User: The target is a SAV-6107-like HEPN domain-containing protein from Streptomyces, possibly just one domain of it, and the binder is a nanobody.

Target sequence: MAIDRLTEAHRCGRLYAALAALERLGEGAHHSLGRPGTRRQVSTEPRKHLTVHLWQAGRYLAAAARRGEGPAAAVVFRQLPDLLPLRRELPGEIRDPAERARFQEGVQEQEAAIGKALAEL

Starting nanobody: QVQLQESGGGLVQAGGSLRLSCAASGSLTSNTDWDWDRQAPGKQRELVATITPKGKAYYADSVKGRFTISRDNAKNTVYLQMNSLKPEDTAVYYCNANEKFSSGDYGEYWGQGTQVTVSS

Modelled complex:
Amino acid sequence: MAIDRLTEAHRCGRLYAALAALERLGEGAHHSLGRPGTRRQVSTEPRKHLTVHLWQAGRYLAAAARRGEGPAAAVVFRQLPDLLPLRRELPGEIRDPAERARFQEGVQEQEAAIGKALAEL
Amino acid sequence: QVQLQESGGGLVQAGGSLRLSCAASGSLTSNTDWDWDRQAPGKQRELVATITPKGKAYYADSVKGRFTISRDNAKNTVYLQMNSLKPEDTAVYYCNANEKFSSGDYGEYWGQGTQVTVSS
């Protein structure tokens, strides 16, 4: 039947956090996903604002390697397959406050998971 | 740089109403999302209501049917009409605007907050 919208929002939040971490490792201090306002735009319209970053994940990995961040980037990159959308594409909108809360939970959980994984390097 | 200022908070008895306003110091694009968040003492900030550029509103379950968010683009202002107030609505209320520019960049603005206290 239909995948639960709260589950989709949570998964999308996890995907955002992973892509933001990977982009930061590849692009440095001013990566686009970490800028003020960007997290909110992504969280409300992820298909529009996050899909391009998913397509560019390999580029971020290569850039991170050139910056000496290859091992960290590989840790993050290997997590992406488990976070891919379960449907054909990312959700078009995440507007309901309950869904937005689940997105934020996904972000926080994935940030913690990445931090733990990176600390073990 | 755009600044947001909330107003309309205060002390009200349970069952009463308040109308919050949040005005921007300058013009915002029509492609702006507005949120009202609240934070009660000892609790995490929660999203209460949001309104899209096209005017569609979404609400937390705890306020559905009692609160109404609206916007006036000509005045660069968002409103929160709060009816049937309960003591658990006591919090500092914050407005937030997220503005999309034609360049593809974003502006995010927060107000300083306005206190709403609902007495039993």

Where is the site?

Reply: It spans the target's helical residues P36, G37, T38, R40, Q41, H49, P97 and R100, and its loop residues E45, E93, R95 and D96. Numbering runs sequentially along each chain, without an antibody scheme. Every structure here, and every gain, loss or lack of change, is a computed estimate rather than a measurement.

User: The first round makes E108W in the binder's CDR3, where the glutamate lies against target G37 and hydrogen-bonds to its backbone. What happens?

Reply: Predicted binding is sharply reduced, and the starting design remains the parent sequence. The variant has no reliable placement on the target. Tryptophan cannot accept that hydrogen bond and may be too bulky here.

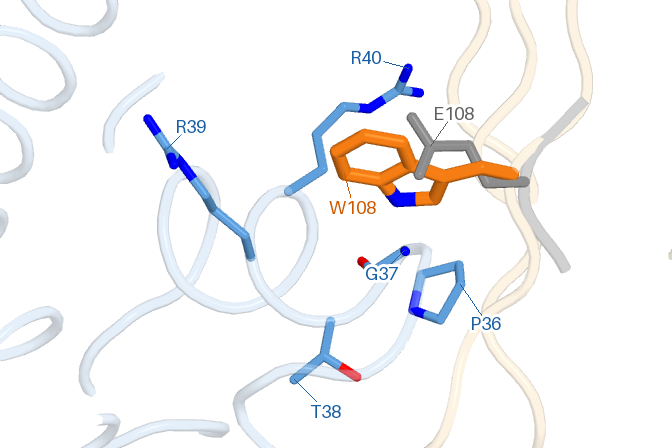
E108W overlaid on the parent's pose near target P36, G37 and R40, with the old side chain gray, the new one orange and target residues blue. Dashes in these pictures mark polar contacts in a single prediction; the text follows the consensus of the predictions, so the two can differ.

User: Next come D35N in CDR1 and T52L in CDR2. Binder D35 forms salt bridges with target R40 and R100, while T52 rests against target R95.

Reply: The pair greatly reduces predicted binding and is dropped. No dependable pose emerges. Removing a negative charge between two arginines is a plausible cause, but the leucine could also contribute.

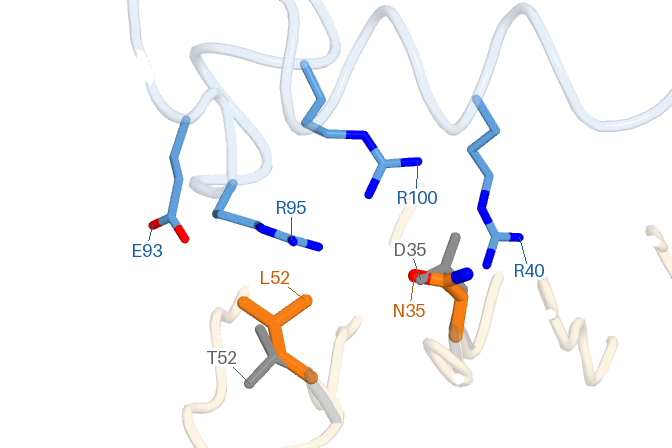
D35N and T52L overlaid on the parent's pose, with target R40, R95 and R100.

User: What about F101Y, at a CDR3 position with no lasting target contact?

Reply: Predicted binding is essentially unchanged, so the parent sequence keeps phenylalanine. Tyrosine finds no steady partner either, which probably makes its hydroxyl unimportant. Binder K100 loses its salt bridge to target E45, and E108 its contacts with target G37, at no evident cost.

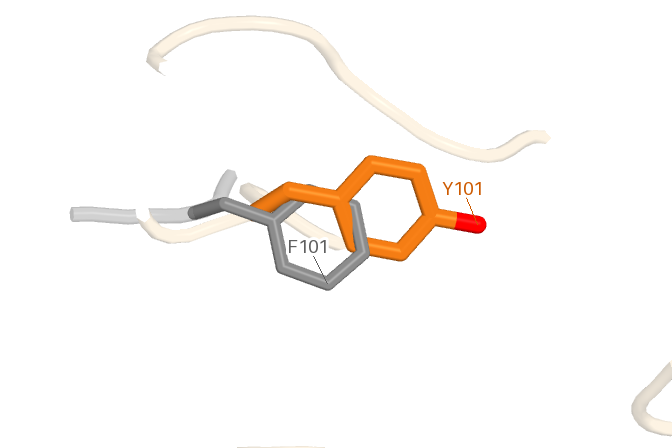
F101Y, with no target residue close enough to show.

User: Binder T50, in CDR2, only grazes target R95 and R100. How does T50I fare?

Reply: Predicted binding is heavily reduced, and threonine stays. The variant cannot be placed with confidence. A larger, hydrophobic side chain may fit poorly beside the charged arginines, though such light contacts explain little.

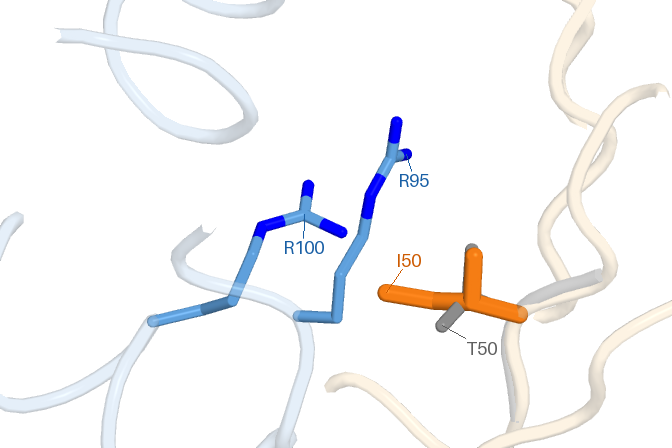
T50I overlaid on the parent's pose, with target R95 and R100.

User: And D35S alone, replacing the aspartate that bridges target R40 and R100?

Reply: It strongly reduces predicted binding and is not kept. There is no trustworthy pose. Serine, like the earlier asparagine, can hydrogen-bond but is neutral, which suggests that these arginines need a negative partner.

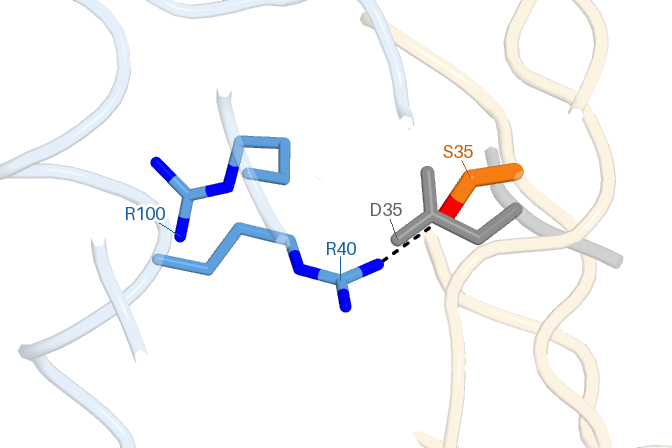
D35S with target R40 and R100.

User: In CDR3, N98 packs against target R40 and hydrogen-bonds to Q41 and the G37 backbone. What does N98Y do?

Reply: Predicted binding is improved, and this becomes the parent sequence. Tyrosine keeps the R40 contact but neither hydrogen bond. Binder Y106 now leans on target G37 and gives up its hydrogen bond to H49, while binder E108 loses its hold on G37. An aromatic ring against arginine may be favorable enough to offset those losses.

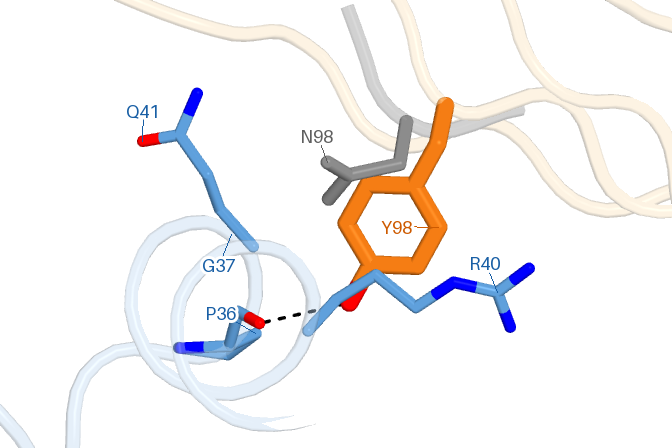
N98Y with target G37, R40 and Q41.

User: Binder E108 now just brushes target P36 and G37. Does E108D matter?

Reply: Predicted binding is reduced by a wide margin, so glutamate stays. No convincing pose is found. Aspartate keeps the charge but is one carbon shorter, so reach may matter, although the parent's faint contacts hardly account for so large an effect.

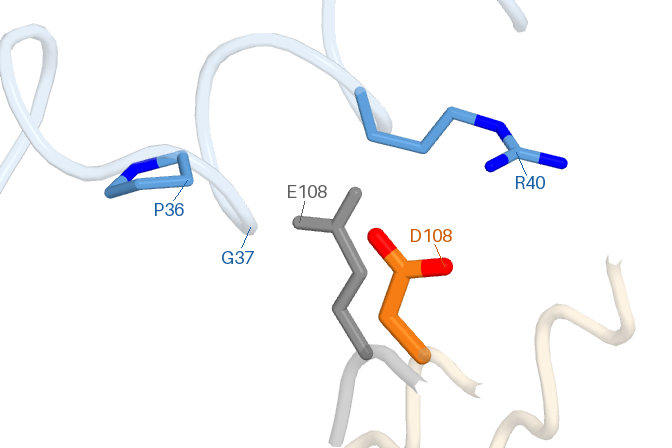
E108D with target P36, G37 and R40.

User: What about Y59V in CDR2, where the tyrosine makes only glancing contact with target D96 and P97?

Reply: This substitution greatly reduces predicted binding and is discarded. The variant's placement is uncertain. The target contacts offer little explanation; the ring may instead support the nanobody's own structure near the interface.

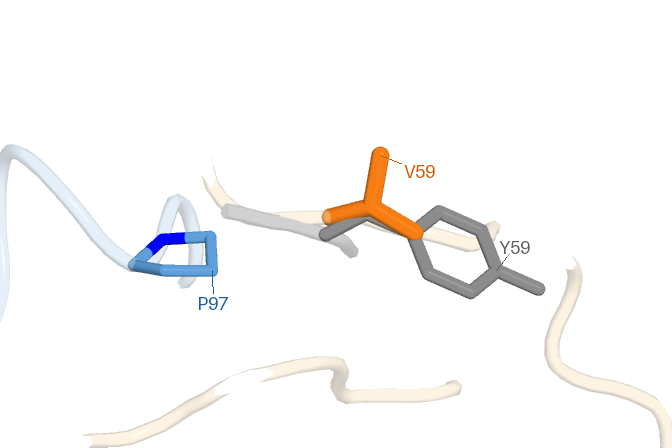
Y59V with target P97.

User: This round combines L28I in CDR1 with S103G in CDR3. Neither original residue touches the target consistently.

Reply: Together they improve predicted binding, and both enter the parent sequence. Neither new residue makes steady contact, but binder E108 regains its hydrogen bond to the target's G37 backbone. A change in loop shape or flexibility could be responsible, and the credit cannot be assigned to either substitution.

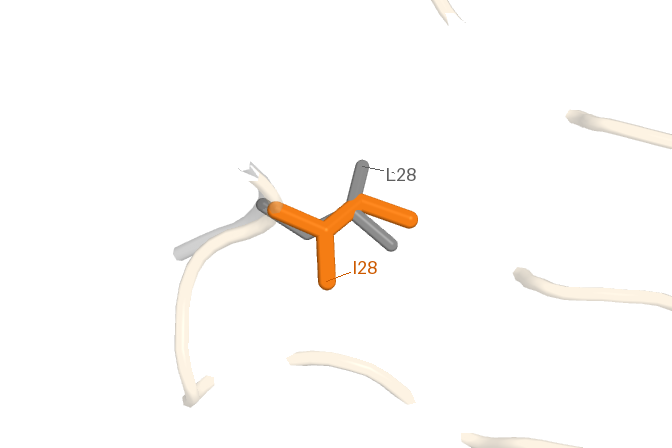
L28I, with no target residue near enough to draw.

User: Binder Y98 lies against target R40. What happens on reverting it with Y98N?

Reply: Predicted binding is reduced, so tyrosine is retained. Asparagine still contacts R40, and binder N96 gains a hydrogen bond to that arginine, but E108 loses its bond to target G37. Tyrosine again outperforms asparagine, perhaps because the amide's polar contacts do not repay the cost of shedding water.

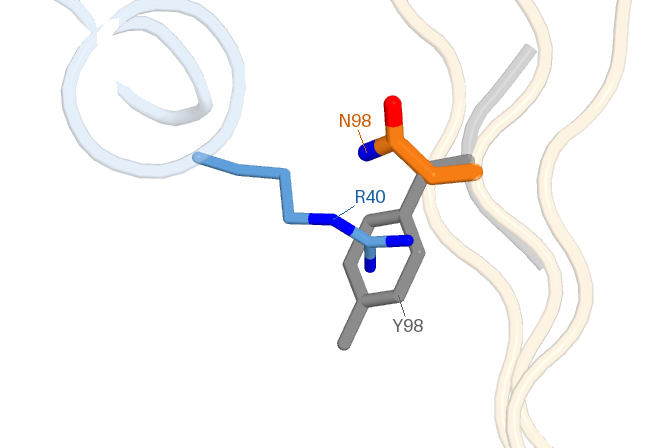
Y98N with target R40.

User: Now take Y58I with Y106L. Binder Y58, in CDR2, packs against target R95 and D96, while Y106 sits on target G37 and hydrogen-bonds to its backbone.

Reply: Predicted binding is severely reduced, and neither is carried forward. The complex has no reliable arrangement. Both substitutions replace a flat ring and its hydroxyl with a branched hydrocarbon, so either could be at fault.

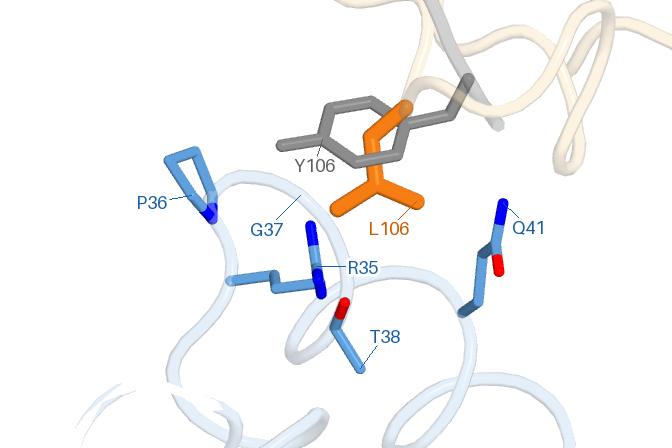
Y106L overlaid on the parent's pose, with target P36, G37 and Q41.

User: What if Y98G removes the side chain resting on target R40?

Reply: Predicted binding is improved, making this the parent sequence. Glycine scarcely reaches target R40 and Q41, but binder D35 gains a salt bridge to R100 and N96 a hydrogen bond to R40. The ring is therefore dispensable, and glycine may let neighboring residues settle better. Since tyrosine and glycine both come out ahead of asparagine, size alone cannot explain this position.

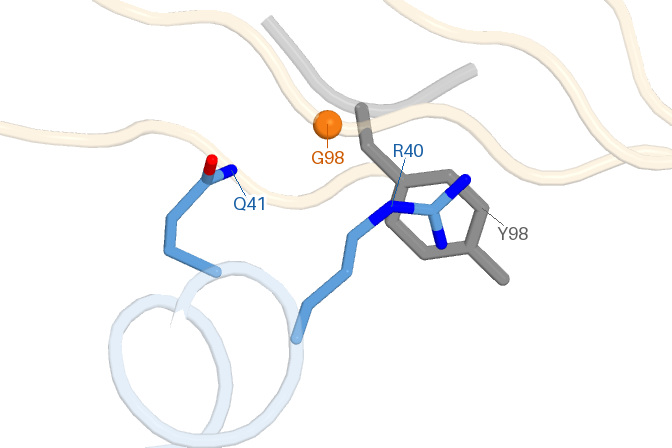
Y98G with target R40 and Q41.

User: And Y58I by itself, at the tyrosine lying against target R95 and D96?

Reply: Predicted binding is again sharply reduced, and tyrosine stays. No credible pose results. The ring probably offers a broad face to R95 that isoleucine cannot match. This substitution could account for the earlier paired loss, leaving the effect of Y106L unknown.

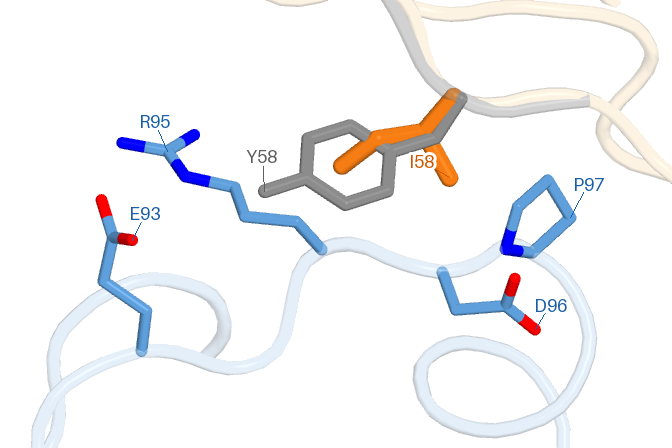
Y58I overlaid on the parent's pose, with target R95, D96 and P97.

User: How about A97Q with E108N in CDR3? Binder A97 is in marginal contact with target R40, while E108 packs against target P36 and hydrogen-bonds to the G37 backbone.

Reply: The combination leaves predicted binding far reduced, so it is set aside. Its position on the target is unresolved. Asparagine is shorter and neutral, and its involvement would fit the other losses at 108, but glutamine might also crowd the space around 97.

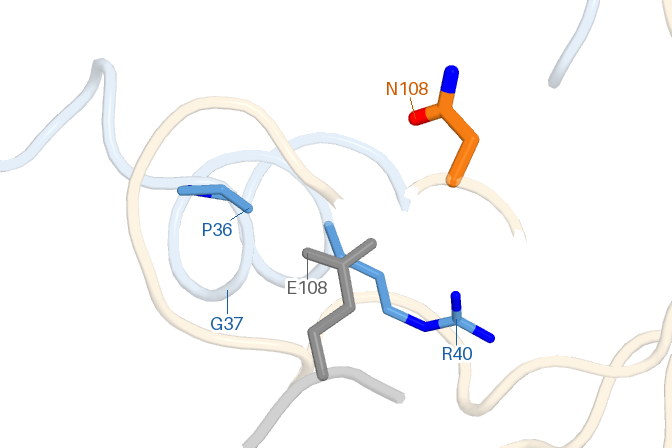
E108N overlaid on the parent's pose, with target P36, G37 and R40.

User: Consider T50A with Y106W. Binder T50 lightly touches target R95 and R100, while Y106 contacts target G37, Q41 and H49, hydrogen-bonding to the histidine.

Reply: Predicted binding is strongly reduced, and the parent sequence stands. Tryptophan packs against target R40, Q41, T44 and R95 and hydrogen-bonds to E45, while binder A50 and Y58 both meet target P97. These new partners suggest a shifted, less favorable fit, so extra contacts need not help. Neither substitution can be singled out.

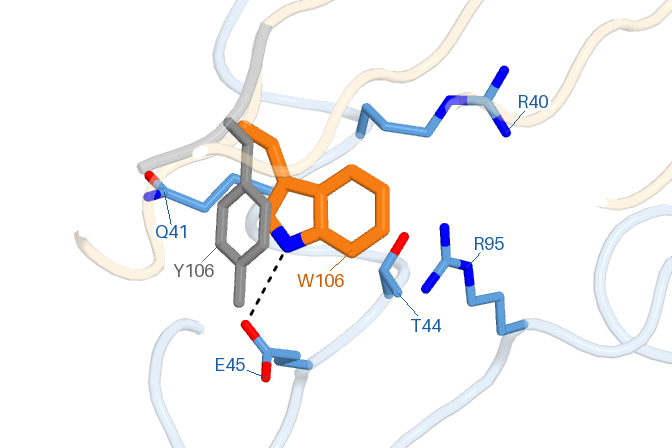
Y106W with target R40, Q41, T44, E45 and R95, the parent binder overlaid on the new pose.

User: Which design is best overall?

Reply: The one carrying L28I, N98G and S103G relative to the start. Its predicted binding is greatly improved, and the modelled interface is moderately confident.

Final nanobody: QVQLQESGGGLVQAGGSLRLSCAASGSITSNTDWDWDRQAPGKQRELVATITPKGKAYYADSVKGRFTISRDNAKNTVYLQMNSLKPEDTAVYYCNAGEKFSGGDYGEYWGQGTQVTVSS

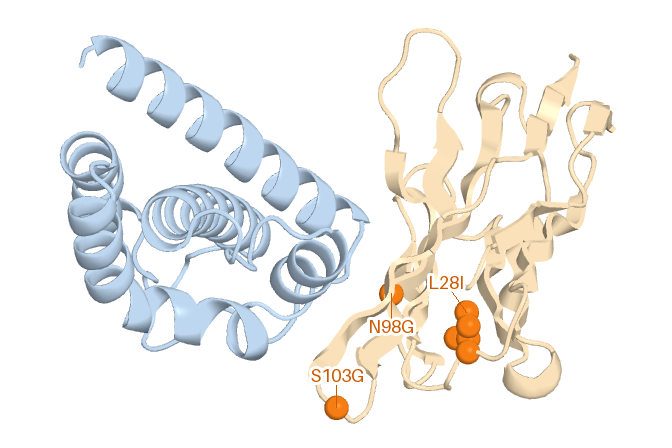
The final complex, with the target pale blue, the binder pale orange and the changed side chains as orange spheres.

User: So what does this target want from a binder?

Reply: The predictions favor acidic side chains facing its arginines. Binder D33 pairs with target R40 and R95, and D35 with R40 and R100, while binder N96 adds a hydrogen bond to R40. They also favor an aromatic ring at binder 58, against target R95 and D96, and a full-length glutamate at 108, reaching target P36 and the G37 backbone.

Around these, binder L47 covers target P97 and R100, T52 rests on R95, K100 pairs with E45, and Y106 meets G37, Q41 and H49. These residues, like D33 and N96, are never changed alone, so their roles are inferred from the model. Glycine does best of the residues tried at binder 98, and I28 with G103 helps as a pair, apparently indirectly.

The predictions argue against neutralizing binder D35, shortening or enlarging E108, and putting branched hydrophobic residues in place of T50, Y58 or Y59, even where the original residue hardly contacts the target.